# Reshaping a minibinder against a SnoaL-like protein

The surface our binder covers is a patchwork: one face of a helix, the end of a nearby strand and several loops, with oily and aromatic side chains set among charged ones. It belongs to a SnoaL-like domain-containing protein from the Terrabacteria group. The 89-residue minibinder meets it mainly with its first and fifth helices.

Target sequence: MTALDTITRYYDGCSTGDVELMVSTLDADVVHWFLAPNPGSAAVRGGEHLARYWRKVQAMIDARWVVDHCLAGDGEAVIEWTMYWTADGARVATRGAEWFTFSTDGLISEIRSYYQQRPETTELDGFPYAGRGYSVSG

Starting binder: RSMADLMLRPLNAEEMANFLRVAGEASKKKLGKEEHERFKADMERLAEIVEREGRTEKSKTRFVAELLRIVLKHGFTNLGEAVQLYLQA

Structure prediction before any mutation:
């Protein structure tokens, strides 16, 4: 199973609130780091804890994550993702990047997350997402 | 309009009351014992008001304002900290 396959299963779990699916991709001692100064977020530790965190997020904002680009090798991967979610009845996007490391068993052992947490769409200014093959809705 | 405000506005009365109670209990990770008990009590009182009165357009704004007052009273800096207490519970 490739790094991209594992990451895809992880985000499928996040998008459906499927704790069992997410846990199946995560090392028991995984750590998820958040970019400061996003409000109040400390690192989330533990596979079950992280899965429950995302289930709550998904339920609150109807979030769906799409992997738009991936580069992987040597026990690491970096991806660009887009989270589509509902703000005030409208669908908005948060674009970001995450670095993944993997345990020797191929489970996600660390996630470093880079995005702005804002109430509007956040993305690269002027970047031609559709023309470059990125998702534009979800 | 903050991200936290946008996350909380769609909650119905039952969901909001649950949010308040879970965040209240989770504050033990951030607050000393006495402050935690006082914060939890304030969150429980607001949860009871939310359950009794329901969430209308007018009451939604009032409940968020009361939540912000509680959060600031107990040494947090913004609504986002309460949302994170809930998410990380």
């Amino acid at each position: 199973m490739t790094a991209l396959d594992t990451i895809t299963r992880y985000y499928d779990g996040c998008s459906t609130g499927d704790v069992e699916l997410m846990v199946s991709t995560l090392d028991a001692d995984v750590v998820h780091w958040f970019l400061a100064p996003n409000p109040g977020s400390a690192a989330v530790r533990g596979g079950e804890h992280l899965a429950r965190y995302w289930r709550k997020v998904q339920a609150m904002i109807d979030a769906r994550w799409v992997v738009d680009h991936c580069l992987a090798g040597d026990g690491e991967a970096v991806i660009e993702w887009t989270m589509y979610w509902t703000a005030d009845g409208a669908r908005v996007a948060t674009r970001g990047a995450e670095w993944f490391t993997f345990s020797t068993d191929g489970l996600i052992s660390e996630i470093r997350s880079y995005y702005q947490q804002r109430p509007e769409t956040t993305e690269l200014d002027g970047f031609p997402y559709a023309g470059r093959g990125y998702s534009v809705s979800g | 309009r903050s991200m936290a405000d946008l996350m909380l506005r769609p909650l119905n009365a039952e969901e909001m009351a649950n949010f308040l109670r879970v965040a209240g209990e989770a504050s033990k990770k951030k607050l000393g014992k006495e402050e935690h008990e006082r914060f939890k009590a304030d969150m429980e009182r607001l949860a009871e008001i939310v359950e009794r009165e329901g969430r209308t357009e007018k009451s939604k704004t009032r409940f968020v304002a009361e939540l912000l007052r509680i959060v600031l009273k107990h040494g947090f800096t913004n609504l986002g900290e309460a949302v994170q207490l809930y998410l990380q519970a």

Structures and outcomes alike are computed here, and no experiment confirms them. Each mutant is built on the best design so far, the incumbent, and compared with it. Changes always refer to binder residues.

## 1. Pro10Asn + Gln88His

Does Pro10Asn + Gln88His make the binder less effective in the prediction?

Result: No, it is predicted to bind far more effectively.

Pro10, in helix 1, has no steady contact with the target. Asn10 hydrogen-bonds to the backbone of target Met60 and Thr86, something proline's ring cannot do, and binder Leu11 now rests against Met60. In helix 5, His88 keeps the glutamine's contacts with target Ala42, Val44, His49 and Tyr53 and fits more snugly against Ala42. The new hydrogen bonding is a plausible cause, though neither change is tested alone. Both carry forward.

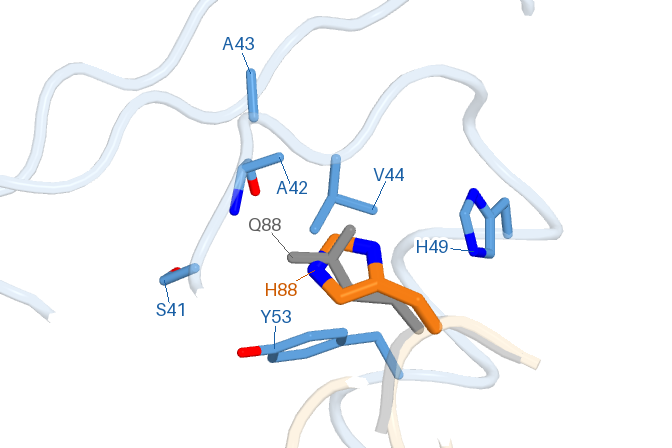
Gln88His near target Ala42, Val44, His49 and Tyr53, with the old side chain gray, the new one orange and target residues blue. Each close-up shows one of several predicted models, with close polar atoms joined by dashes; only those that persist from model to model count as bonds in the text.

## 2. Asn10Thr + Ala89Ser

How does Asn10Thr + Ala89Ser affect the computed favourability of binding?

Result: It goes down sharply in the model.

Thr10 still bonds to the target backbone at Thr86, but trades Met60 for Asp88. Threonine is shorter than asparagine and may be unable to bridge the same sites. At the binder's tail, Ser89 keeps alanine's backbone hydrogen bond to target Lys56, while His88 loosens against target Ala42. The incumbent stays.

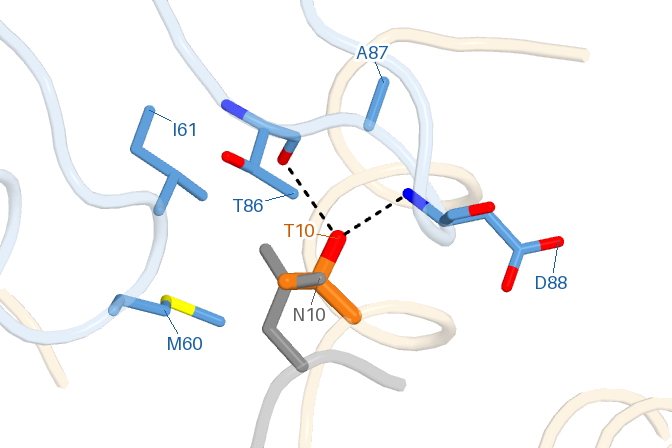
Asn10Thr beside target Met60, Thr86 and Asp88.

## 3. Arg1Ile + Leu6Phe

Does Arg1Ile + Leu6Phe give better predicted affinity than the incumbent has?

Result: No, predicted affinity is poorer.

Arg1, at the binder's tip, forms a salt bridge with target Asp88. Uncharged Ile1 cannot, and only grazes target Pro119. In helix 1, Phe6 keeps leucine's contacts with target Trp85, Ala87 and Pro119 but also presses on Asp88. Losing the charge pair and putting an oily ring beside an acid could both hurt. Neither change is kept.

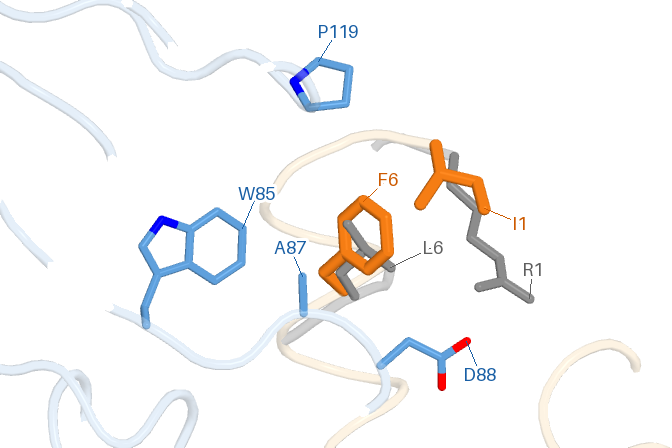
Arg1Ile + Leu6Phe near target Trp85, Ala87, Asp88 and Pro119.

## 4. Asn10Glu + Leu87Tyr

How does Asn10Glu + Leu87Tyr alter the modelled interaction?

Result: The predicted interaction is greatly diminished.

Glu10 gives up asparagine's bonds to the backbone of target Met60 and Thr86. It bonds to the Asp88 backbone instead, bringing negative charges together. In helix 5, Leu87 nestles among target Tyr53, Lys56 and Val57; Tyr87 also reaches Met60. Repulsion and crowding are both candidate explanations, and the mutant is dropped.

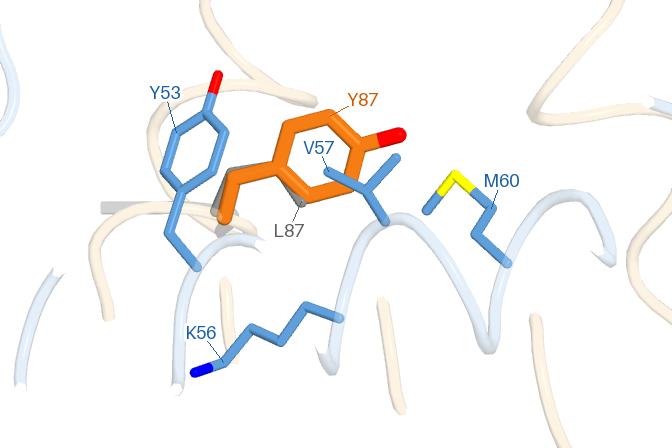
Leu87Tyr among target Tyr53, Lys56, Val57 and Met60.

## 5. Arg1Lys + Leu87Lys

Arg1Lys + Leu87Lys: good idea or bad idea for predicted binding?

Result: Bad idea by this prediction; binding drops steeply.

Lys1 preserves the salt bridge to target Asp88, so suspicion falls on Lys87. It still touches target Tyr53 and Val57 but loses Lys56. A positive charge probably sits poorly in a largely oily site bordered by another lysine. The incumbent holds.

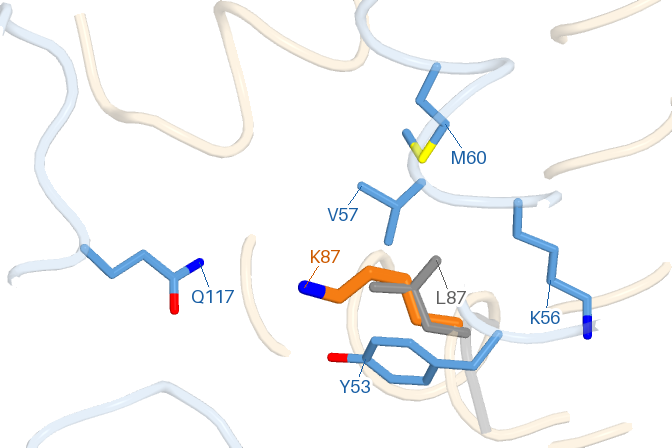
Leu87Lys near target Tyr53, Lys56 and Val57.

## 6. Leu8Met + Leu11Ala

Might Leu8Met + Leu11Ala make this a weaker binder in the model?

Result: Yes, it is predicted to be much weaker.

Leu8, in helix 1, only brushes target Met60, and Met8 has no steady contact. Leu11, in the following loop, leans on Met60, which little Ala11 hardly reaches. Binder Met3 also loses target Trp85 and Gln117, and Leu6 loses Pro119, suggesting that the whole first helix sits less securely. Both leucines stay.

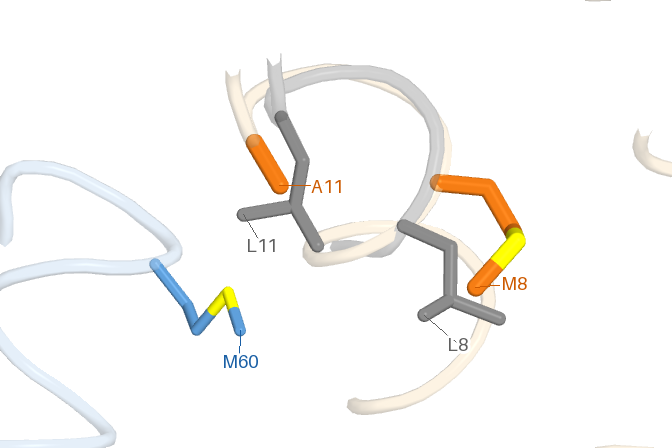
Leu8Met + Leu11Ala beside target Met60.

## 7. Met3Phe + Arg55Met

Is the binder predicted to be less effective with Met3Phe + Arg55Met?

Result: No, it is predicted to be more effective.

Met3, in helix 1, lies against target Trp85, Gln117 and Arg118. Phe3 keeps these and adds Met83; a broad, rigid ring may fill this partly aromatic patch better than a flexible chain. Binder position 55, in a loop, has no steady target contact before or after. That points toward Phe3, although an indirect effect of Met55 remains possible. Both changes join the incumbent.

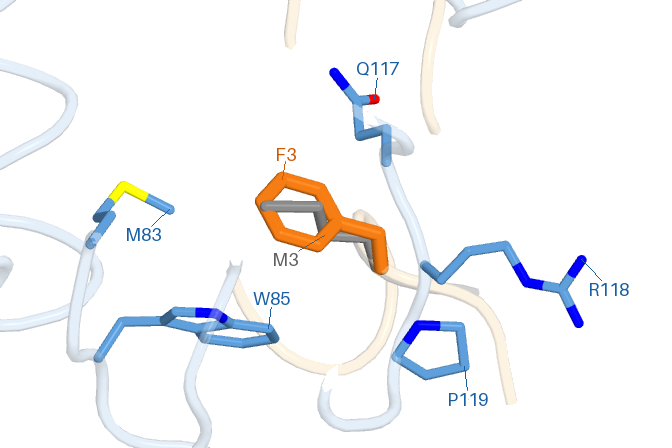
Met3Phe beside target Met83, Trp85, Gln117 and Arg118.

## 8. Leu11Pro + His88Phe

What does Leu11Pro + His88Phe do to the computed favourability of binding?

Result: It falls a long way in the prediction.

In the incumbent, Leu11 touches target Met60, while His88 meets target Ala42 and Tyr53 and makes a backbone hydrogen bond with His49. The mutant cannot be placed on the target with confidence, so its contacts offer no explanation. Proline restricts the backbone and phenylalanine lacks histidine's polar nitrogens; either might matter. Neither is kept.

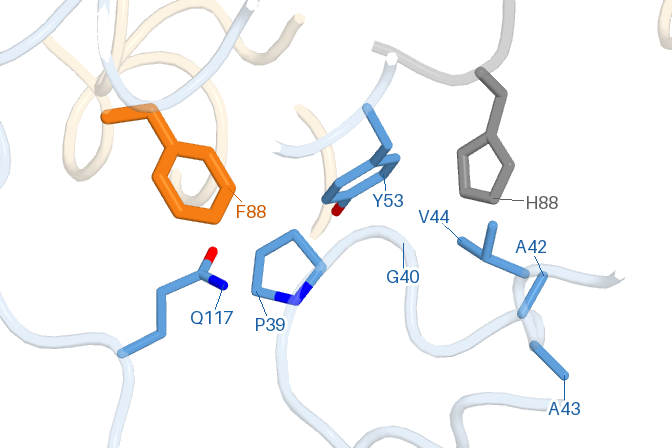
His88Phe, with the mutant laid onto the earlier design's pose, near target Ala42, Val44 and Tyr53.

## 9. Leu6Phe + Leu11Ile

Does Leu6Phe + Leu11Ile beat the incumbent on predicted affinity?

Result: No, its modelled affinity is poorer.

Ile11 maintains the contact with target Met60. Phe6 again spreads beyond leucine's site onto target Asp88, and binder Phe3 loses target Arg118. Phe6 has now accompanied a setback with different partners, which hints that the ring is too bulky here. The incumbent stands.

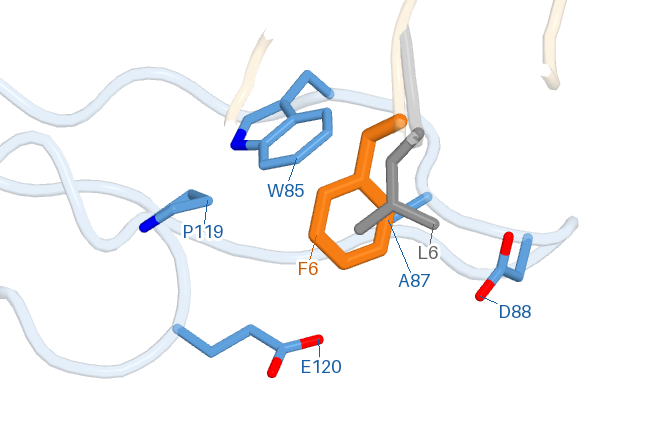
Leu6Phe near target Trp85, Ala87, Asp88 and Pro119.

## 10. Phe3Thr + Leu11Met

How does the modelled interaction respond to Phe3Thr + Leu11Met?

Result: It is predicted to be diminished.

Small, polar Thr3 keeps target Gln117 but lets go of Met83, Trp85 and Arg118. Binder Leu6 also loses Trp85 and picks up Asp88. Since Met11 still reaches target Met60, uncovering the oily patch around Trp85 looks the likelier cause. The mutant is set aside.

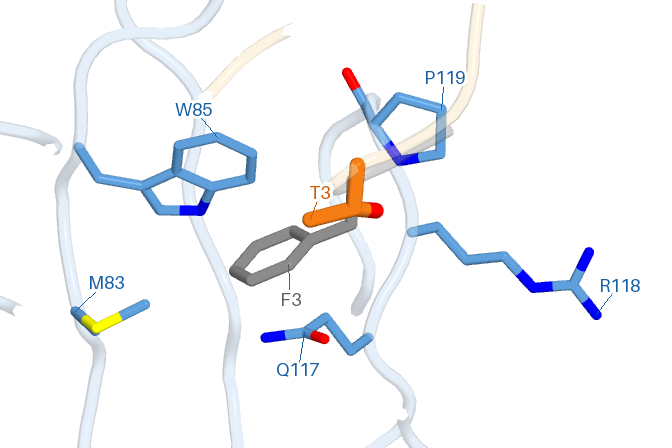
Phe3Thr near target Met83, Trp85, Gln117 and Arg118.

## 11. Met7Asp + Leu87Tyr

Is Met7Asp + Leu87Tyr a good or bad idea for modelled binding?

Result: A bad one in the model, with a large drop.

Met7, in helix 1, covers the hydrophobic target residues Met60 and Ile61. Asp7 abandons them and ends up near the like charge of target Asp88. Tyr87 again extends to Met60, and the binder shifts on the target. Swapping an oily contact for repulsion is probably costly, though the tyrosine may share the blame. Nothing carries forward.

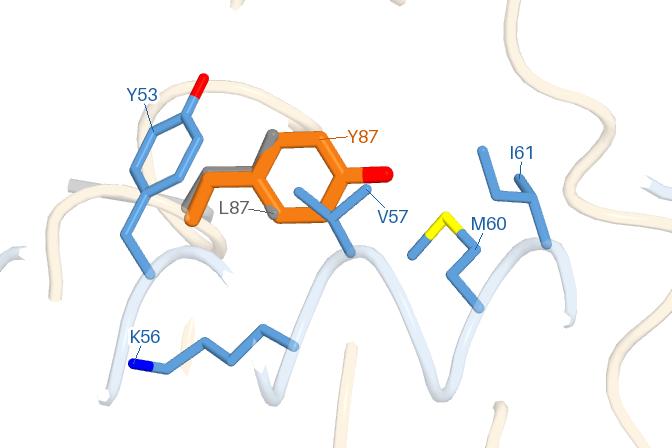
Leu87Tyr near target Tyr53, Lys56, Val57, Met60 and Ile61.

## 12. Leu6Val + Leu87Tyr

Would Leu6Val + Leu87Tyr weaken predicted binding?

Result: Yes, the model makes it a far weaker binder.

Val6, though shorter than leucine, retains target Trp85, Ala87 and Pro119. Tyr87 keeps target Tyr53, Lys56 and Val57 and adds Met60, which binder Phe19 also touches. The contacts alone do not explain the loss. Yet every Tyr87 mutant has fared much worse, suggesting a poor fit for its large, hydroxyl-tipped ring. The incumbent remains.

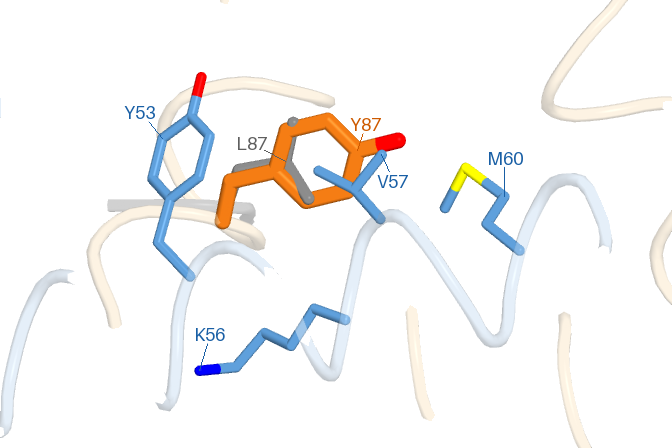
Leu87Tyr against target Tyr53, Lys56, Val57 and Met60.

## 13. Leu87Phe + His88Val

Does Leu87Phe + His88Val render the modelled binder less effective?

Result: Yes, it is predicted to bind less effectively.

Like tyrosine, Phe87 reaches past leucine's partners to target Met60. Val88 keeps the backbone bond to target His49 and the contact with Tyr53, but loses Ala42. Binder Phe3 gains target Tyr115 and Pro119, without rescuing the mutant. The setback is smaller than with Tyr87, but different partner changes prevent pinning that on the hydroxyl. Both changes are discarded.

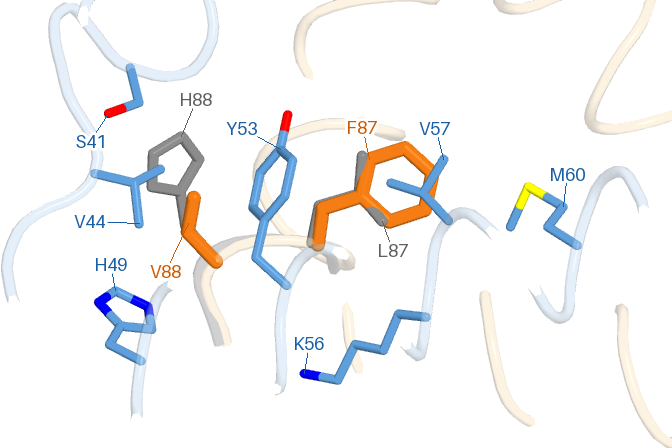
Leu87Phe + His88Val near target His49, Tyr53, Lys56, Val57 and Met60.

## 14. Arg9Tyr + Ala89Val

How is the computed favourability of binding affected by Arg9Tyr + Ala89Val?

Result: It is essentially unaffected in the prediction.

Arg9, in helix 1, only skims target Asp88, and Tyr9 makes no steady contact. Val89 keeps the bond to target Lys56, which uses the binder's backbone and so needs no particular side chain. Target Asp88 gains a salt bridge with binder Lys60 but also an acidic neighbour, binder Glu57; these may offset each other. The incumbent stays.

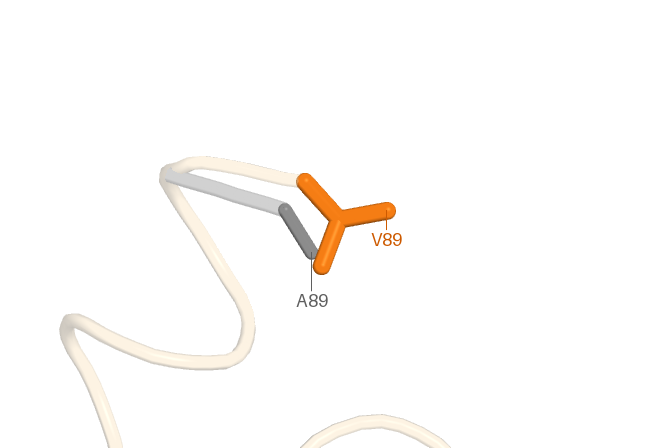
Ala89Val, with no target residue close enough to be drawn.

## 15. Arg9Gly + Tyr86Trp

Is predicted affinity better with Arg9Gly + Tyr86Trp than in the incumbent?

Result: No, predicted affinity is much poorer.

Gly9 loses arginine's faint touch on target Asp88. In helix 5, Trp86 keeps tyrosine's contacts with target Lys56 and Met60 and adds a backbone hydrogen bond with Lys56, but binder His88 loses its bond to target His49. Glycine may destabilize helix 1, or tryptophan may nudge helix 5 out of place. Neither change survives.

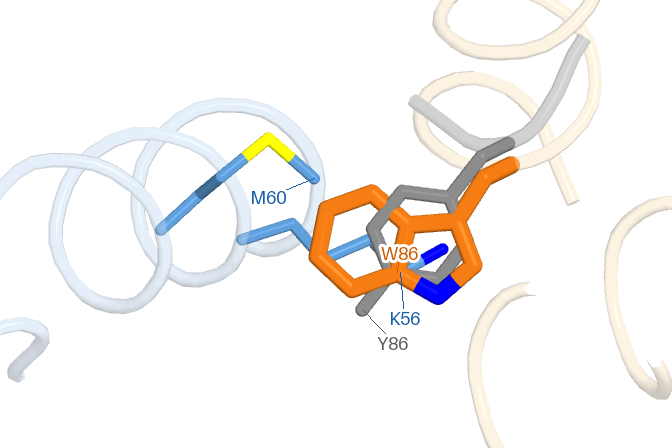
Tyr86Trp beside target Lys56 and Met60.

## 16. Phe3Leu + Met7Ile

How does Phe3Leu + Met7Ile change the modelled interaction?

Result: The predicted interaction is diminished.

Leu3 holds target Trp85 and Gln117 and gains Pro119, but loses Met83 and Arg118. Ile7 preserves methionine's contacts with target Met60 and Ile61. Binder Leu6 slips off Trp85, and binder Gln84 loses its hydrogen bond to target Tyr53. Being oily may not suffice at position 3, where the ring's reach seems useful. The incumbent is retained.

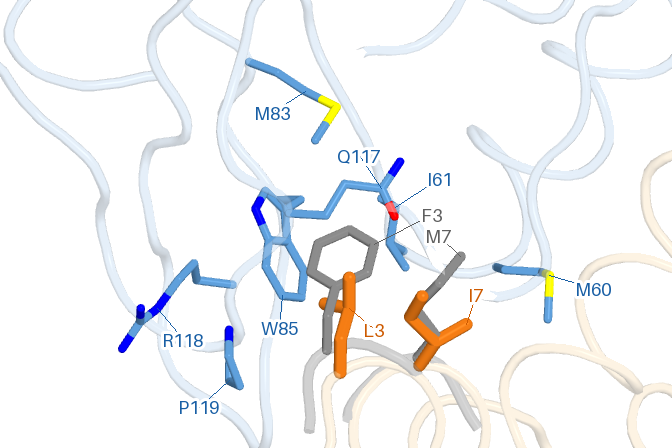
Phe3Leu + Met7Ile near target Met60, Ile61, Met83, Trp85, Gln117 and Arg118.

## What this target wants

The best design is mutant 7, carrying Met3Phe + Pro10Asn + Arg55Met + Gln88His. It has a confidently modelled interface and is predicted to bind far better than the starting binder.

Final binder: RSFADLMLRNLNAEEMANFLRVAGEASKKKLGKEEHERFKADMERLAEIVEREGMTEKSKTRFVAELLRIVLKHGFTNLGEAVQLYLHA

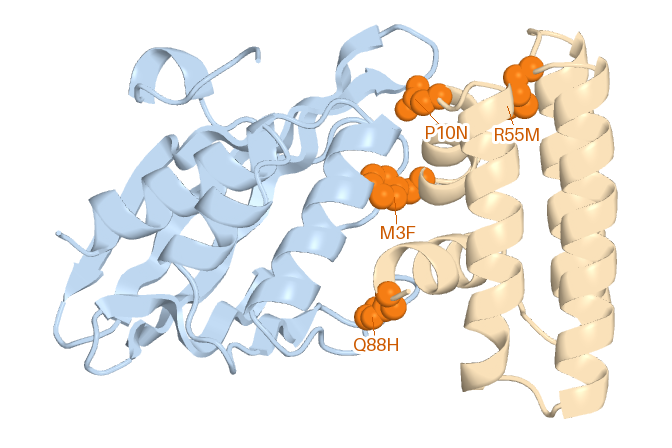
The final complex, with the target pale blue, the binder pale orange and side chains that differ from the start as orange spheres.

Because changes come in pairs, the preferences for single positions are inferences. At the binder's start, the predictions favor a positive residue at position 1 facing target Asp88, and an aromatic ring at 3 over target Met83 and Trp85. They favor medium-sized oily side chains nearby: Leu6 on target Trp85 and Pro119, Met7 on Met60 and Ile61, and Leu11 on Met60. Position 10 does best with asparagine, bridging the target backbone at Met60 and Thr86.

In helix 5, the predictions favor keeping Gln84 bonded to target Tyr53, Tyr86 against Lys56 and Met60, Leu87 among Tyr53, Lys56 and Val57, and His88 beside Ala42 and Tyr53. Position 89 works through its backbone and looks more tolerant.

They argue against acids at binder positions 7 and 10, near target Asp88, and against shrinking positions 3 or 11, adding rings at 6 or 87, or putting lysine at 87. Touching more of this target helps, it seems, only when the side chain suits the site.